# A minibinder against the twitching motility protein PilT

The binder covers a patch of bacterial PilT where a threonine-rich helical face meets a loop bearing two glutamates. Its second helix lies along that loop, and its third rests on the helical face. All structures and binding effects here are computed, not measured.

Target sequence: MYILDTNIFINFYDRYYRFAYFPSFWENLIPILNSRVIIPKVVINETTHSTEFVAWINSHFSNKILNHTQYTSQYTTVLQHVLSCGFYKPEALNSEKGWANEKIADAWLIAIAMKENYTIVTEENRVINLNKINPSKAAKIPDVSDQLGIRCINMNQFFEEIQFKL

Starting binder: SLMKARKRVKRRLKKHLKRLKKRIKRNKKHRKKYKSQFRYAKSLYRLIGRQAAADPSHLRFLLAMAEDAIAKGDKDAAEDN

Each step modifies the baseline, the best design so far. Of the residues discussed, those numbered up to 65 are the binder's, and those from 69 onward are the target's.

## The helical face

Swap in L62M and the binder ends up weaker in the prediction. Leucine and methionine both rest against target T76, so the contacts don't explain the difference. Leucine stays.

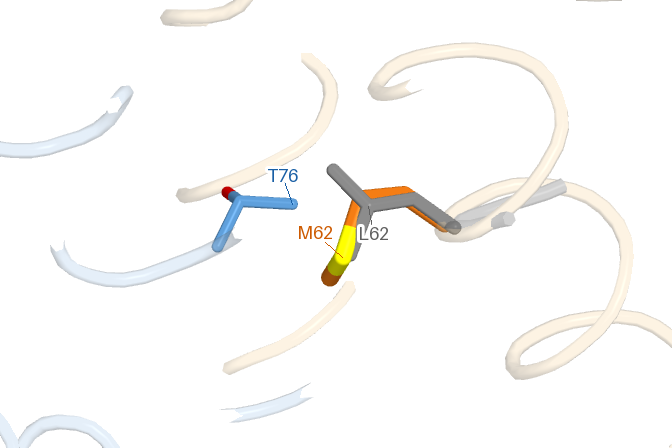
L62M beside target T76, with the old side chain gray, the new one orange and target residues blue. In every panel, a dashed line is a polar contact in that particular model; the text goes by what most predictions agree on, which may be fewer bonds.

With H58N, predicted affinity stays about where it was. Histidine hydrogen-bonds to target S73, T77 and Q80. Asparagine reaches the same partners, S73 now through its backbone, which probably makes it a fair substitute. The baseline is unchanged.

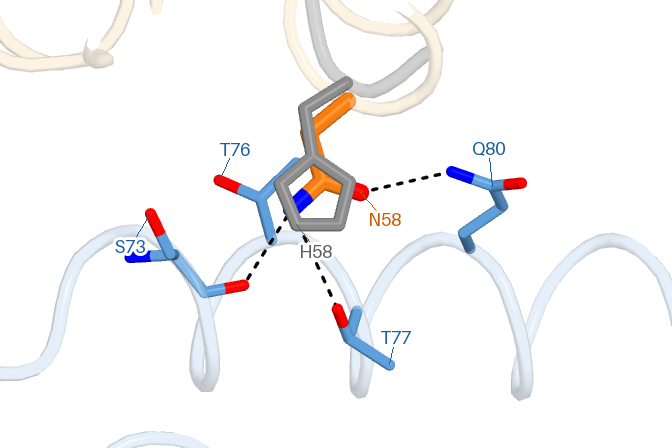
H58N with target S73, T76, T77 and Q80.

## Around target E102 and the adjoining helix

S43Y with L47G appears to impair modelled binding severely. Serine hydrogen-bonds to the backbone of target E102 and leucine leans on Y75, but the variant cannot be placed reliably. Crowding at 43 or a glycine-loosened helix could be responsible.

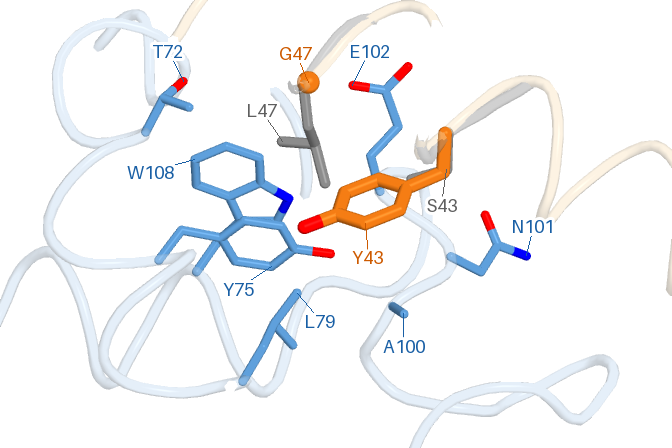
S43Y and L47G laid onto the earlier pose, near target Y75, A100, N101 and E102.

Next come S43H and F61I, and predicted affinity is much worse. Again no dependable binding mode emerges. One swap enlarges the serine and the other removes a ring lying across target T76, L79, Q80 and L83, so the blame cannot be assigned.

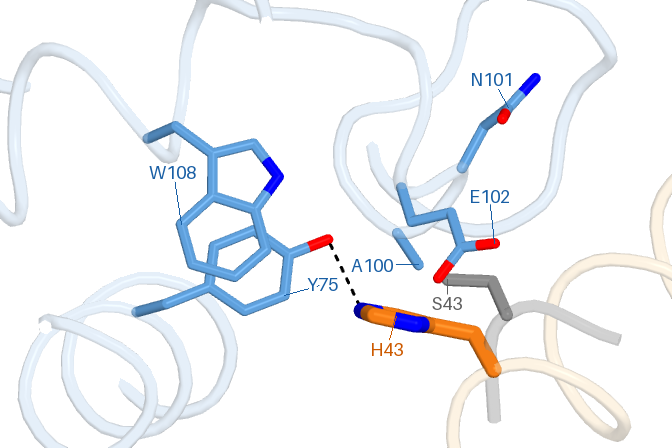
S43H among target Y75, A100, N101, E102 and W108.

Swap in R50W and H58N, and the predicted binding is far stronger. Tryptophan gives up arginine's salt bridge to target E102, keeps T69 and T72, and lays its broad ring against E102 and W108. Since H58N alone was neutral, tryptophan probably supplies the gain. Both swaps enter the baseline.

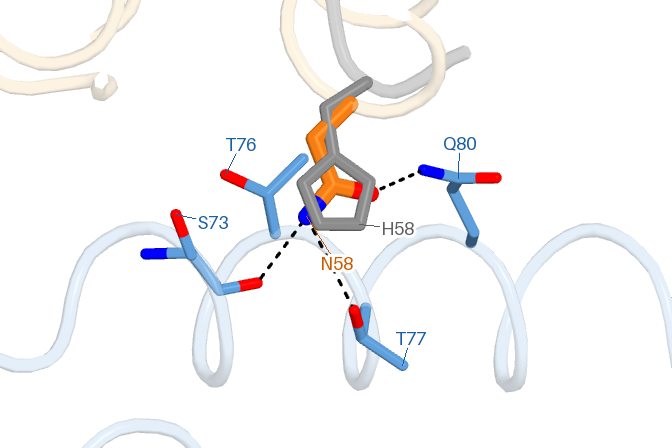
H58N, one of this step's swaps, with target S73, T76, T77 and Q80.

With N58T, computed affinity falls sharply. Threonine still touches target T76 but loses the hydrogen bonds to the S73 backbone and Q80, while binder Q51 loses its bond to T76. The short, branched side chain seems unable to sustain this polar network.

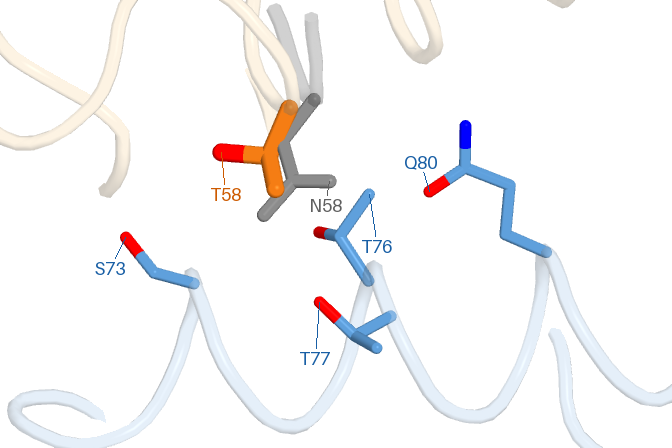
N58T against target S73, T76, T77 and Q80.

W50R with S57A is predicted to impair binding greatly. Arginine recovers the salt bridge to target E102 but leaves W108, and alanine replaces a serine that only grazed Q80. This fits a preference for tryptophan, though S57A may contribute.

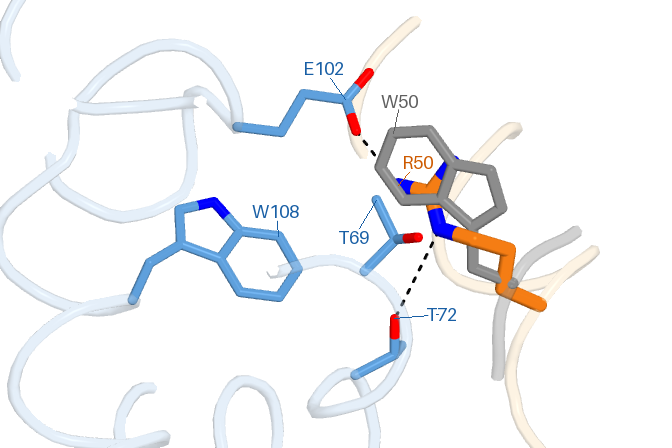
W50R with target T69, T72, E102 and W108.

For R46K with N58M, expected affinity is much worse. Lysine preserves the salt bridge to target E102, whereas methionine touches T76 without asparagine's hydrogen bonds. Position 58 is the likelier cause, but neither swap is tested alone.

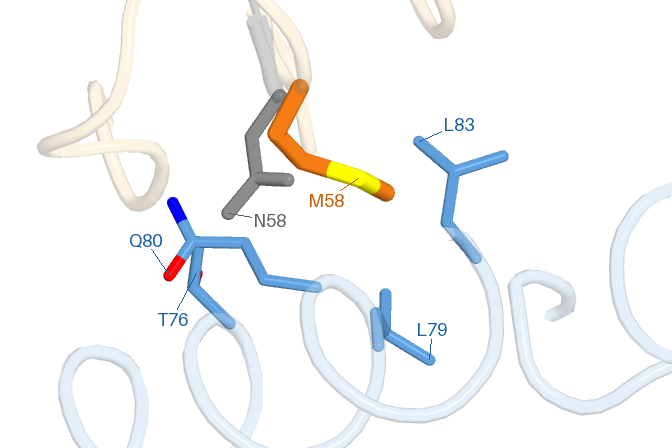
N58M near target T76, L79, Q80 and L83, with the old binder laid onto the new pose.

## The glutamate-bearing loop

Swap in S43M and the binder comes out far weaker in the model, with no trustworthy placement. The baseline serine hydrogen-bonds to the backbone of target A100 and E102. So close to the main chain, there is probably no room for methionine, or for the rings tried earlier.

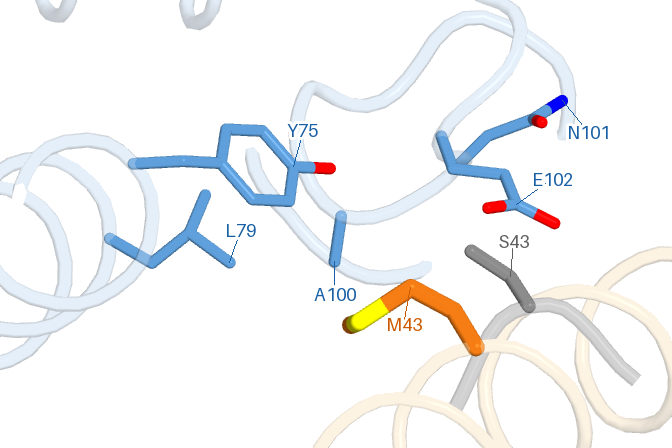
S43M beside target Y75, A100, N101 and E102.

With R39P, predicted affinity drops steeply. Arginine lies against target E96, but the variant's position on PilT is uncertain. Proline lacks a backbone amide hydrogen and may distort the helix that follows the target's loop.

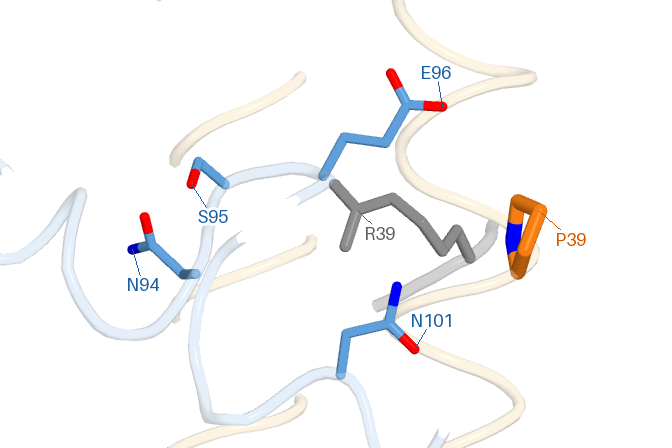
R39P near target N94, S95, E96 and N101.

## Across both contact helices

D55M with F61Y appears to weaken computed binding greatly, leaving no convincing complex. In the baseline, D55 only brushes target S73, while F61 sits against L79, L83 and their neighbours. An added hydroxyl may suit those leucines poorly, or the binder's loop may need its aspartate.

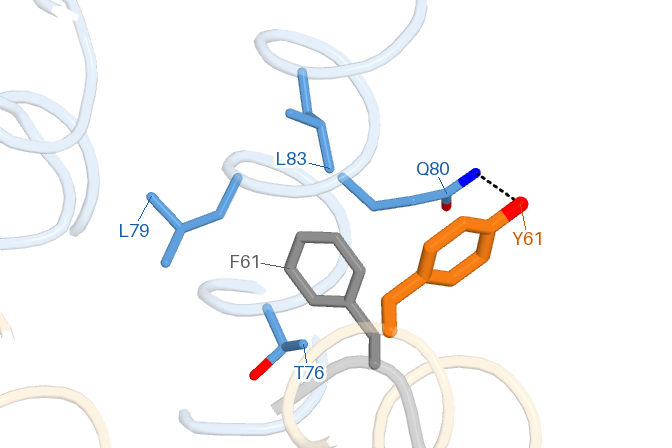
F61Y with target T76, L79, Q80 and L83.

The next step pairs N58E with M65R, and predicted affinity is far lower. Charges replace both the hydrogen-bonding asparagine and a methionine skimming target L93 and A100. Burying either could be costly, though without a reliable structure that remains conjecture.

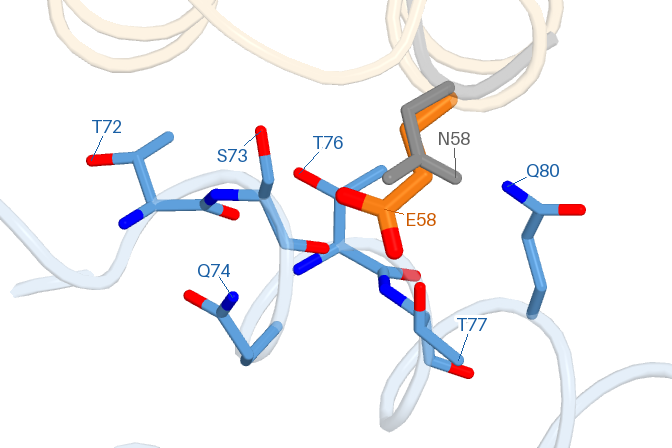
N58E laid onto the earlier pose, near target S73, T76, T77 and Q80.

Swap in W50N and A52T, and binding is expected to be much weaker. Asparagine holds none of tryptophan's contacts with target T69, T72, E102 and W108, and threonine loses alanine's glancing touch on S73. The missing ring is the more plausible cause.

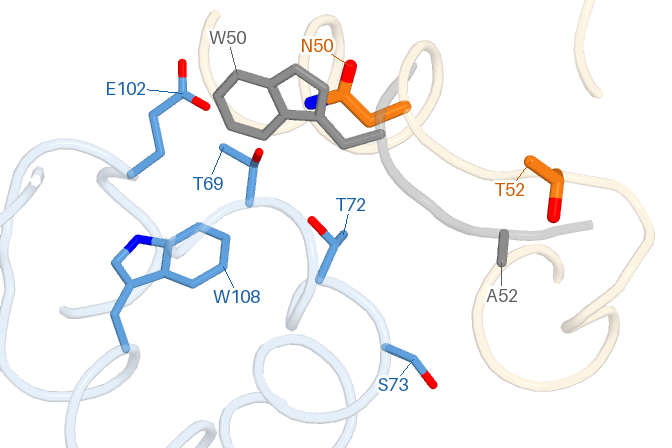
W50N and A52T with target T69, T72, S73, E102 and W108.

With L47P and N58A, modelled affinity plunges, and the binder finds no settled position. Proline puts a helix breaker where leucine met target Y75, E102 and W108, and alanine removes the hydrogen-bonding amide. Either might suffice.

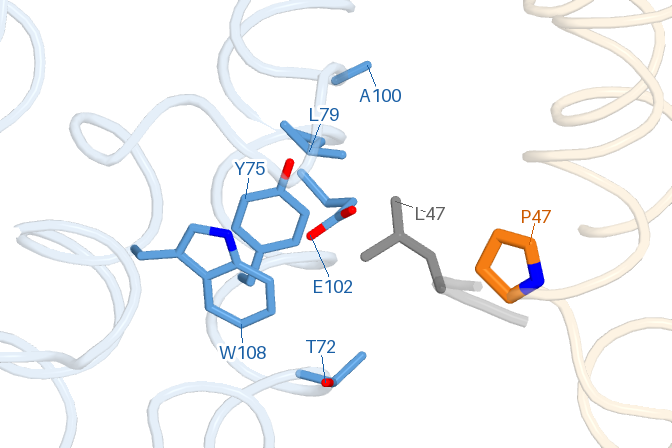
L47P laid onto the earlier pose, near target Y75, E102 and W108.

## The rim near target S95

S36I is predicted to improve binding. The baseline serine has no lasting contact with PilT, whereas isoleucine settles against target S95 and E96, and binder R46 gains packing against E102. The larger nonpolar side chain probably covers more surface at this edge. S36I joins the baseline.

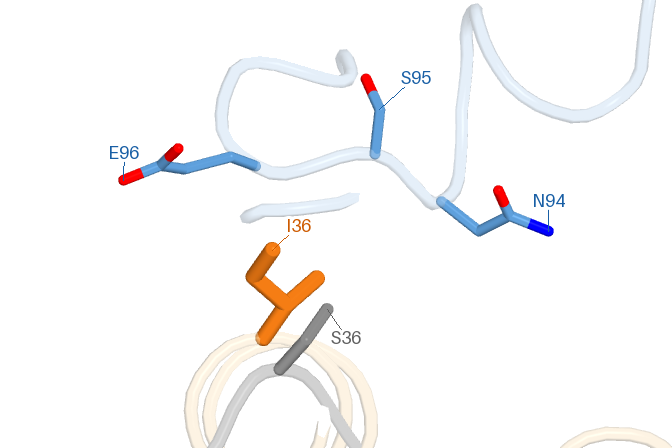
S36I beside target N94, S95 and E96.

## The central hydrogen bonds and their neighbours

For Q51R with S57T, computed affinity is much worse. Glutamine hydrogen-bonds to target S73 and T76, while arginine finds no consistent partner. Position 57 merely grazes Q80 either way, so suspicion falls mainly on Q51R.

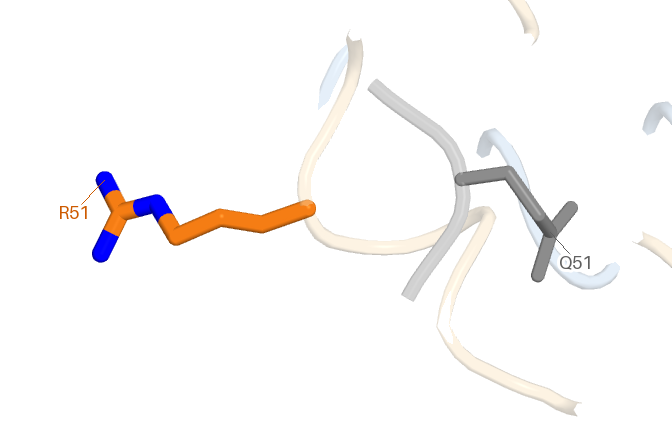
Q51R, with the old binder laid onto the new pose and no target residue near enough to draw.

Swap in S43T and W50Y, and the binder ends up far weaker by prediction. Threonine bonds to the backbone of target A100 instead of E102. Tyrosine retains only T72, and binder L47 loses E102 and W108. Both swaps look conservative, and their effects cannot be separated.

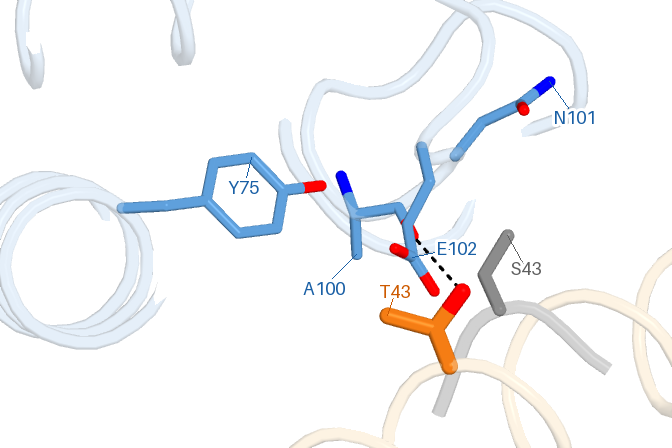
S43T with target Y75, A100, N101 and E102.

With N58S and F61H, predicted affinity falls a long way, and the binding mode is unresolved. Serine may be too short for asparagine's bonds to target S73 and T77, and histidine is more polar than the ring that covered L79 and L83. Neither swap is kept.

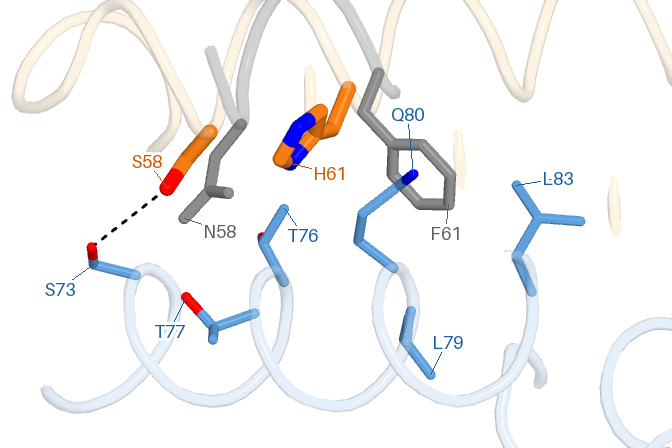
F61H and N58S with target S73, T76, T77, L79, Q80 and L83.

## The whole interface

The best design of the series carries S36I, R50W and H58N. It is predicted to bind far better than the start, with a confidently modelled interface.

Final binder: SLMKARKRVKRRLKKHLKRLKKRIKRNKKHRKKYKIQFRYAKSLYRLIGWQAAADPSNLRFLLAMAEDAIAKGDKDAAEDN

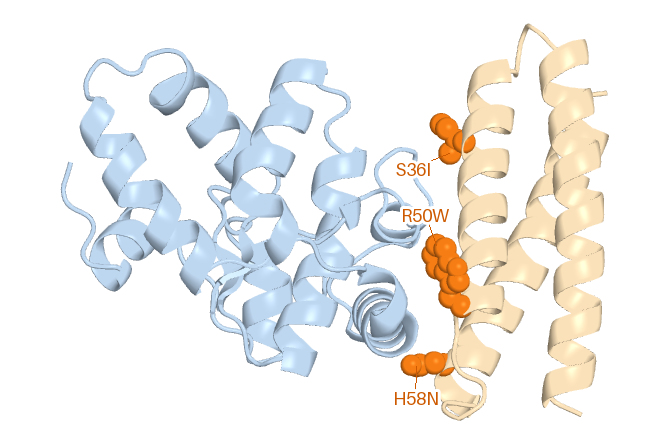
The final complex, with the target pale blue, the binder pale orange and side chains that differ from the start as orange spheres.

The predictions favor a binder with large nonpolar side chains around a few well-placed polar ones. Tryptophan at 50 spans target T69, T72, E102 and W108, with leucine at 47 beside it on Y75. Isoleucine at 36 covers S95 and E96, and leucine is preferred to methionine at 62. Phenylalanine at 61 covers L79 and L83, although 47 and 61 are only ever changed alongside other positions.

Among the polar contacts, the favored designs keep a small serine at 43 against the target's loop backbone, glutamine at 51, and asparagine or histidine at 58 to hydrogen-bond with the helical face. Arginines at 39 and 46 pair with target E96 and E102. On this computed evidence, avoid bulk at 43, proline in the second helix, smaller replacements for the tryptophan, and side chains at 58 that give up its hydrogen bonds.